Designing a nanobody against a Bacillus DUF3221 protein

The surface covered by the nanobody combines short strands, bearing a tyrosine, a lysine and a glutamate, with loops, one of them rich in acidic residues. It belongs to the DUF3221 domain-containing protein of Bacillus sp. FJAT-22090. All structures and binding outcomes here are computed, and none is measured.

Target: MKKISWMKRFVITLLITLFALSGCNPFNSNDIEGSIYKIGENSIKIEVFGDDPEAEYPAYEIFINDDTVFEGTKDGFGELEVGDNVEVWVENKEADEKIAKKISVFVINS

Starting nanobody: EVQLVESGGGVVQPGGSLRLSCVASRIDFDPARMAWYRQTPGNQRDWLATIRVNGEADYADSVKGRFTVSRDNAKNTVYLQMNSLRPEDTALYYCRDVFDGYWGQGTLVTVSS

Computed backbone of the complex, before any changes:
């Protein structure tokens, strides 16, 4: 996939078009998806994924509390590491301070 | 303030190899995506490779298969391994913090017989 950039652009464009129509999406809708670049006392900082290696992408600080659910390859805040890939669902998308309802940790290659 | 310092440049024959290093240090720097660029006189800087915090890398077609980017987060260092060098690879090489937009001062690579 990383070896043929023009095919990646075509596939990404096609997937975006399908998302615009309906429930053709095979994945759960998440609010934020990216990689952890910093872990704080009760928070993580995530840079959102993107396909342009030169572009700046959004970054978010996501706070964790006792109600936060973990799933995927890790199941707790203490197991998170810089470089982990995560899908995040937040309690209030419009809030300045985002609090995680659920964090799903995944691996791109198995 | 971020300081990015490139090193490892020099003169090498065609077909040779060099390994560039970029050390990133500062008090409040959050490590994220790092990239390598190069520039020839009179031209804009050309993107070569990017490495993400999760270790994934992307390459420009012109260097794919010959250049490899890697990182050592413990040393705050990013590397560019350059193999099978050609005269057209002669340039000033820069590292860049893509996340915050900072640039290094550059290290010169000359590929000449």
């Amino acid at each position: 996939m990383k070896k043929i950039s023009w095919m990646k652009r075509f596939v990404i464009t096609l997937l975006i078009t399908l998302f615009a129509l309906s429930g053709c999406n095979p994945f759960n809708s998440n609010d934020i998806e990216g990689s952890i670049y910093k872990i704080g006392e009760n928070s993580i900082k995530i840079e959102v994924f993107g396909d342009d290696p030169e572009a700046e992408y959004p970054a978010y600080e996501i706070f964790i509390n006792d109600d936060t659910v973990f799933e995927g390859t890790k199941d707790g805040f203490g197991e998170l590491e810089v470089g982990d890939n995560v899908e995040v669902w937040v309690e209030n998308k419009e809030a300045d301070e985002k609090i995680a309802k659920k964090i799903s940790v995944f691996v791109i290659n198995s | 303030e971020v300081q990015l310092v490139e090193s490892g440049g020099g003169v090498v024959q065609p077909g040779g190899s060099l390994r560039l290093s970029c050390v990133a240090s500062r008090i409040d720097f959050d490590p994220a995506r790092m990239a390598w660029y190069r520039q020839t006189p009179g031209n804009q800087r050309d993107w070569l490779a990017t490495i993400r915090v999760n270790g994934e890398a992307d390459y420009a077609d012109s260097v794919k298969g010959r250049f490899t980017v890697s990182r050592d987060n413990a040393k705050n260092t990013v590397y560019l391994q350059m193999n099978s060098l050609r005269p057209e690879d002669t340039a000033l090489y820069y590292c860049r913090d893509v996340f915050d937009g900072y640039w290094g001062q550059g290290t010169l690579v000359t590929v000449s017989s």

Numbering runs sequentially along each chain, without an antibody scheme. Mutations are always in the binder, and each design is compared with the parent, the best design so far.

1. Does predicted binding get better or worse with F29S+F99L? Better, most likely, and this becomes the parent. Neither residue at CDR1 position 29 steadily touches the target. In CDR3, Leu99 keeps the phenylalanine's packing on target Tyr37 and Ala59 but leaves Glu47, while binder Ala32 settles against Tyr37 and Glu47. The smaller side chain may make room, though either mutation could be responsible.

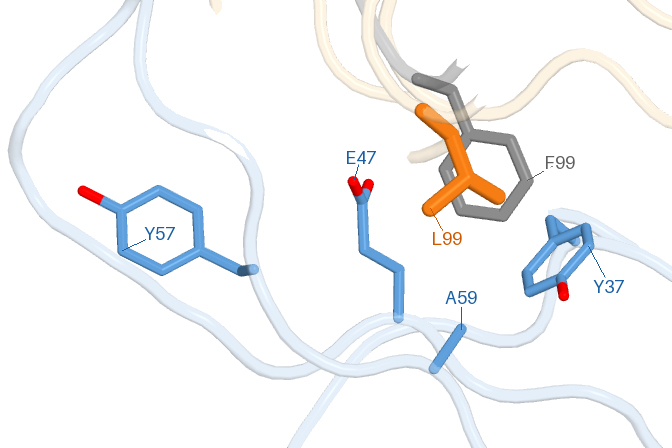
F99L beside target Tyr37, Glu47 and Ala59, with the old side chain gray, the new one orange and target residues blue. These views use one predicted model apiece and draw its polar contacts as dashes; the text follows the consensus of the predictions, so the two can differ.

2. If we introduce V53Y+N54T, should we expect improvement? No, expect a steep decline, with no reliable pose. In the parent's CDR2, Val53 rests on target Ser35, Tyr37 and Gly83, and Asn54 hydrogen-bonds to Ser35 and Asn85. Tyrosine may be too bulky here, and threonine may lack the amide's reach.

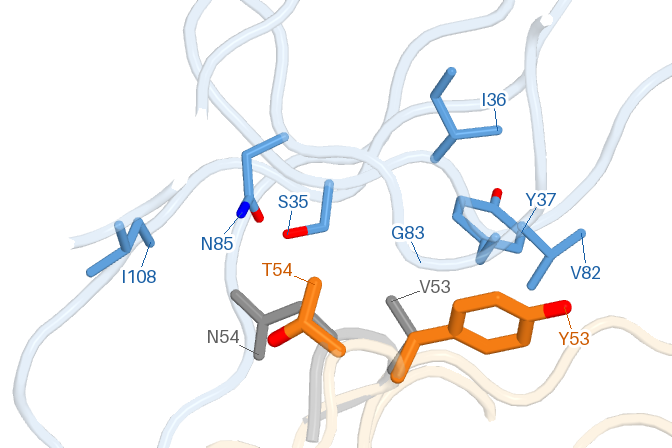
V53Y+N54T laid onto the parent's pose, near target Ser35, Tyr37, Gly83 and Asn85.

3. Can T50I+R52Q out-bind the parent in the model? No, it falls far short. In CDR2, Gln52 keeps arginine's hydrogen bond to the target's Gly50 backbone. Ile50 still packs on target Pro53 but has no hydroxyl to bond with its backbone. Binder Asp58 also ends up near target Asp51, a plausible source of repulsion.

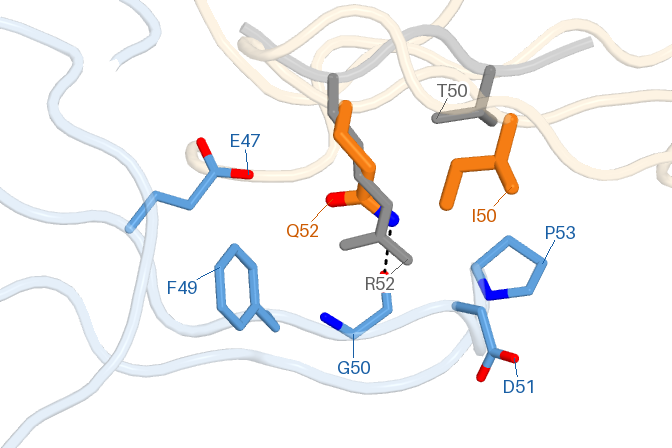
T50I+R52Q beside target Gly50, Asp51 and Pro53.

4. Which way does predicted binding move with D30I+A32P+V53S? Sharply downward, and the model cannot place the binder with confidence. The parent's Asp30 forms salt bridges with target Lys38 and Lys45, and its Asp30, Ala32 and Val53 all touch target Tyr37. Changing three of that ring's neighbors together may disturb the fit.

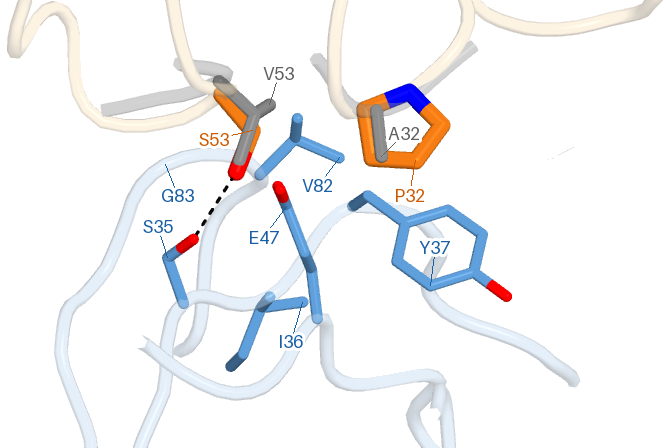
V53S and A32P near target Ser35, Tyr37, Glu47 and Gly83.

5. Is binding likely to get better or worse with P31A+A32G? Most likely neither, so the parent stays. Position 31 only grazes target Tyr37 with either side chain. Gly32 gives up most of alanine's packing on target Tyr37 and Glu47, suggesting that this small contact is dispensable here.

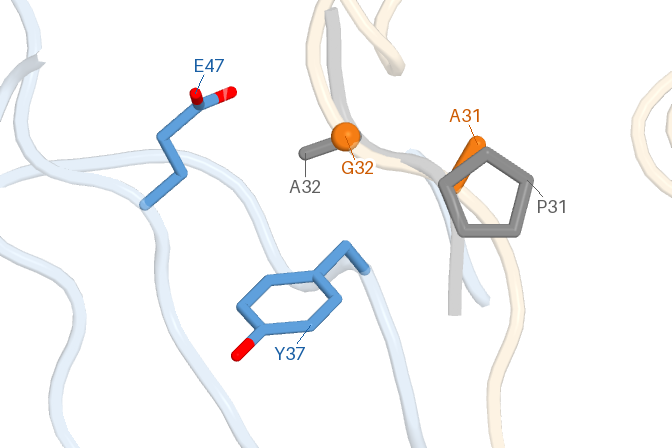
P31A+A32G beside target Tyr37 and Glu47.

6. Should we expect D30P+V98L to improve the binder? Yes, improvement is expected, and this becomes the parent. Pro30 trades aspartate's salt bridges for nonpolar packing on target Val82, while binder Asp28 and Ser29 take over contact with target Lys38. The longer Leu98 lies against target Glu54, which valine hardly reached. These gains seem to outweigh the losses, including binder Arg33's salt bridge to target Glu47.

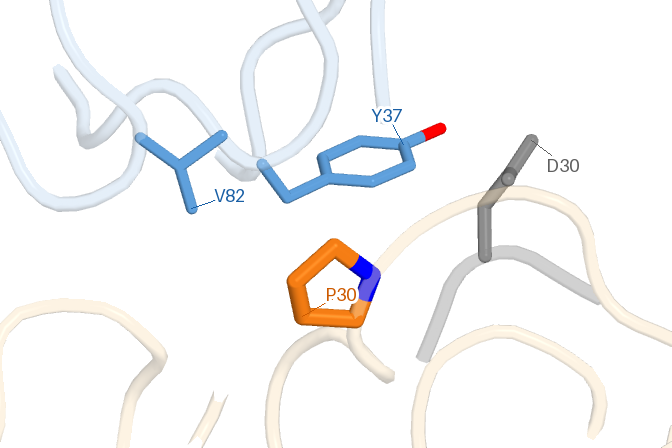
D30P near target Tyr37 and Val82, with the old binder laid onto the new pose.

7. Can D28E+T50V+D58L beat the parent's predicted binding? No, it falls short. Glu28 preserves the salt bridge to target Lys38, but Leu58 largely loses aspartate's contact with target Pro53. Val50, shaped like threonine but without its hydroxyl, packs on Pro53 and loses the backbone hydrogen bond. The bond from the binder's framework Tyr37 to target Glu54 also goes, so this loop seems to need polar partners.

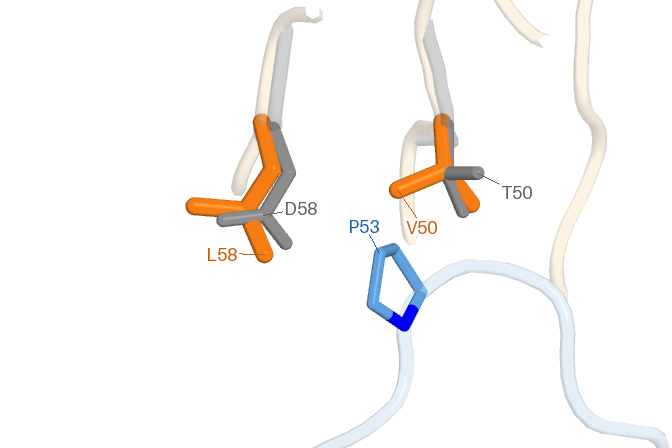
T50V and D58L beside target Pro53.

8. For T50M+N54I, in which direction does modelled binding go? Steeply downward, with no dependable pose. Binder Thr50 bonds to the target's Pro53 backbone, and Asn54 to target Ser35 and Asn85. Neither hydrophobic replacement can supply those bonds, which probably loosens CDR2 in two places.

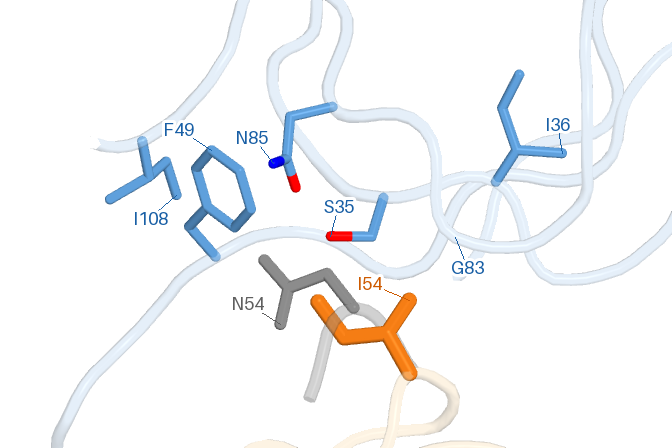
N54I near target Ser35, Gly83 and Asn85.

9. Does A32P+G55R+D58K make predicted binding worse or better? Better, most likely, making this the parent. Lys58 keeps the packing on target Pro53 and adds a hydrogen bond to the Asp51 backbone, bringing positive charge to an acidic loop. Arg55, like glycine, makes no lasting contact. Pro32 packs on target Tyr37 and Glu47 as alanine did, and binder Arg33 regains its salt bridge to Glu47. Proline can therefore fit here, despite design 4, though no one mutation can take the credit.

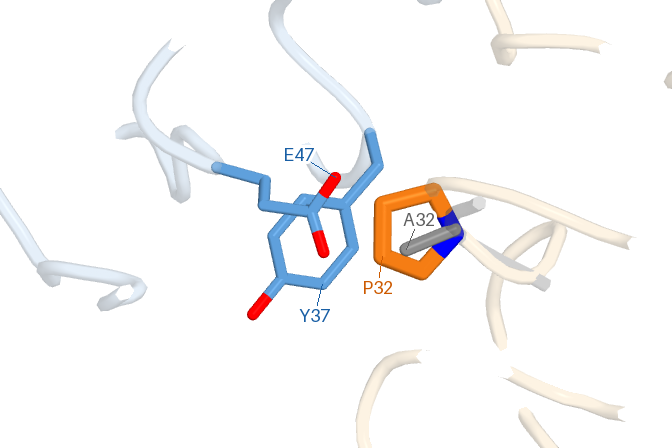
A32P beside target Tyr37 and Glu47.

10. With R33P+R52K, should we expect an improvement? No, expect a large decline and no trustworthy pose. In CDR1, the parent's Arg33 pairs with target Glu47, packs on Tyr57 and bonds to the Ala55 backbone, a span proline cannot cover. Lys52 keeps the charge but may not reproduce arginine's contacts with target Phe49 and Gly50.

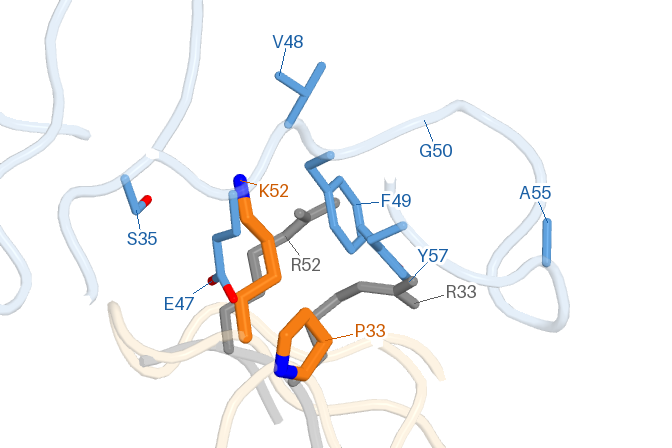
R33P+R52K near target Glu47, Phe49, Gly50, Ala55 and Tyr57.

11. Is S29V+V53I predicted to out-bind the parent? No, it falls far behind. Val29 packs on target Tyr37 and Lys38 as serine does, and Ile53 reaches beyond Tyr37 to Ser35, Val82 and Gly83. However, binder Asp28 stops packing on Lys38, and Pro30 leaves Val82. The extra bulk may displace CDR1.

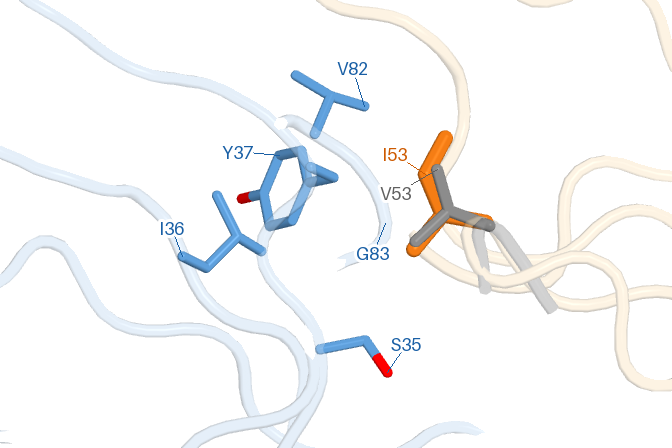
V53I near target Ser35, Tyr37, Val82 and Gly83.

12. Where does R33V+L98T take predicted binding? A long way down. Val33 scarcely reaches target Glu47 and loses arginine's other contacts, while Thr98 leaves target Glu54 and only brushes Glu56. Binder Arg52 picks up the Glu47 salt bridge, apparently without making up for the two shortened side chains.

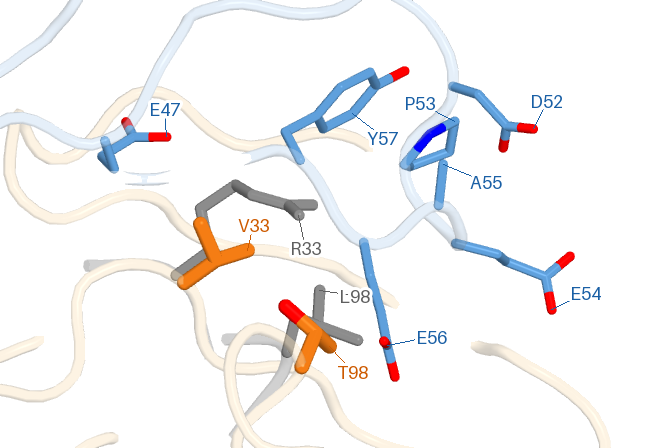
R33V+L98T near target Glu47, Glu54, Glu56 and Tyr57.

13. Does modelled binding get better or worse with S29Y+R52M? Most likely neither, and the parent remains. Tyr29 keeps serine's contacts with target Tyr37 and Lys38. Met52 loses the hydrogen bond to target Gly50 but still packs on Phe49 and adds Glu47. A long, flexible side chain seems able to serve here without a charge.

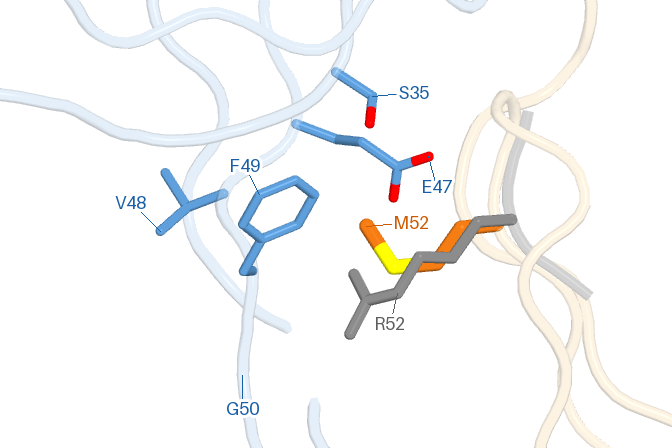
R52M beside target Glu47, Phe49 and Gly50.

14. If we introduce R33L+L98N, is a gain expected? No, expect a severe decline. Leu33 keeps the packing on target Tyr57 but cannot form arginine's salt bridge or hydrogen bond. Asn98 swaps packing on target Glu54 for a bond to the Pro53 backbone, and binder Tyr37 loses its bond to Glu54. Binder Arg52 again pairs with target Glu47, and again this seems insufficient.

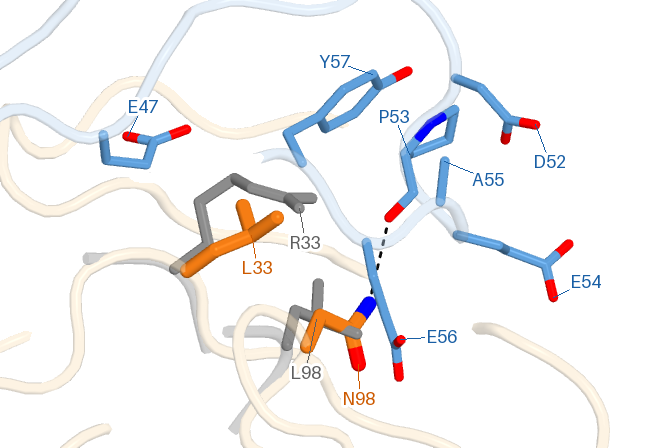
R33L+L98N near target Glu47, Pro53, Glu54 and Tyr57.

15. Can S29I+R52Y bind better than the parent in the prediction? No, it trails badly. Tyr52 loses the packing on target Phe49 and the bond to Gly50. Ile29 still touches target Tyr37 and Lys38, but binder Asp28 loses its Lys38 salt bridge and Pro30 leaves target Val82. This echoes Val29, hinting that branching next to the backbone upsets CDR1 here, whereas serine and tyrosine fit.

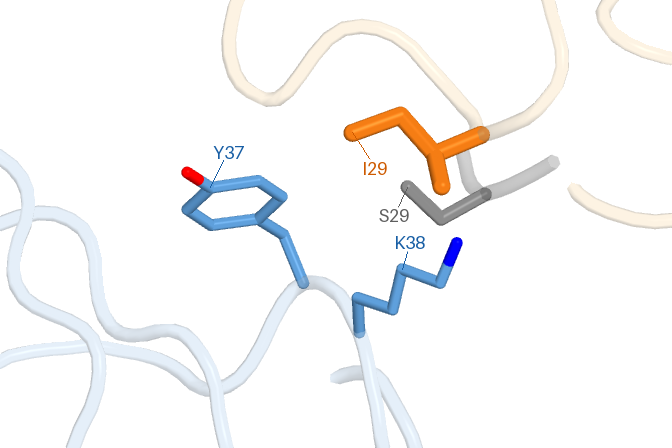
S29I beside target Tyr37 and Lys38.

16. For R33Y+R52N, which way is binding expected to shift? Far downward, with no convincing pose. Tyr33 cannot form arginine's salt bridge to target Glu47, and Asn52 may be too short to reach Phe49. With both arginines gone, neither position offers Glu47 a positive partner.

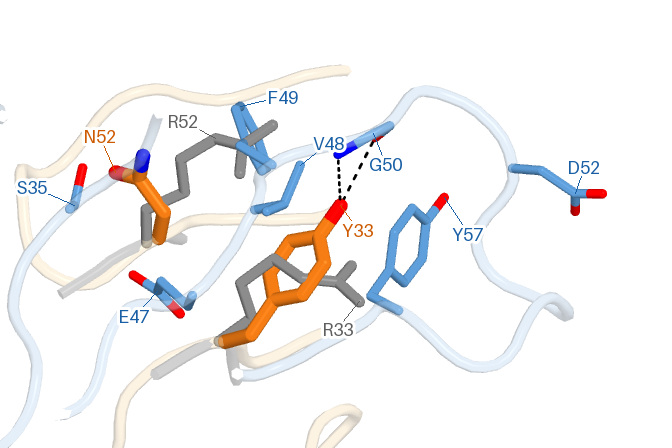
R33Y+R52N near target Glu47, Phe49, Gly50 and Tyr57.

The best overall is design 9, carrying F29S+D30P+A32P+G55R+D58K+V98L+F99L. It is predicted to bind far better than the starting nanobody, with a confidently modelled interface.

Final nanobody: EVQLVESGGGVVQPGGSLRLSCVASRIDSPPPRMAWYRQTPGNQRDWLATIRVNREAKYADSVKGRFTVSRDNAKNTVYLQMNSLRPEDTALYYCRDLLDGYWGQGTLVTVSS

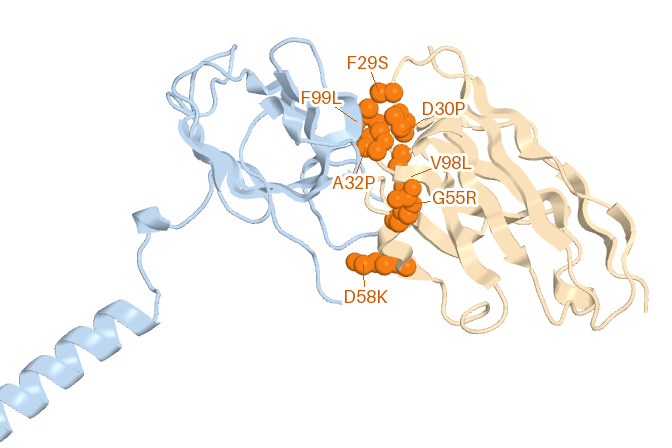
The whole final complex, with the target pale blue, the binder pale orange and side chains that differ from the start as orange spheres.

What does this target want? Because mutations always come in groups, each preference is an inference. Along the strands, the predictions favor compact binder residues around target Tyr37: Ser29, Pro32 and Val53, with Pro30 on nearby Val82. They also favor an acidic residue at binder position 28 for target Lys38, and the amide of Asn54 for target Ser35 and Asn85.

Toward target Glu47 and the acidic loop, they favor the binder's long, positive Arg33, a small hydrogen-bonding Thr50, a flexible arginine or methionine at 52, and Lys58. Binder Leu98 and framework Tyr37 and Trp47 pack around target Glu54. The predictions argue against replacing Arg33, removing the hydroxyl at 50 or the amide at 54, putting valine or isoleucine at 29, enlarging Val53, or placing small polar residues at 98.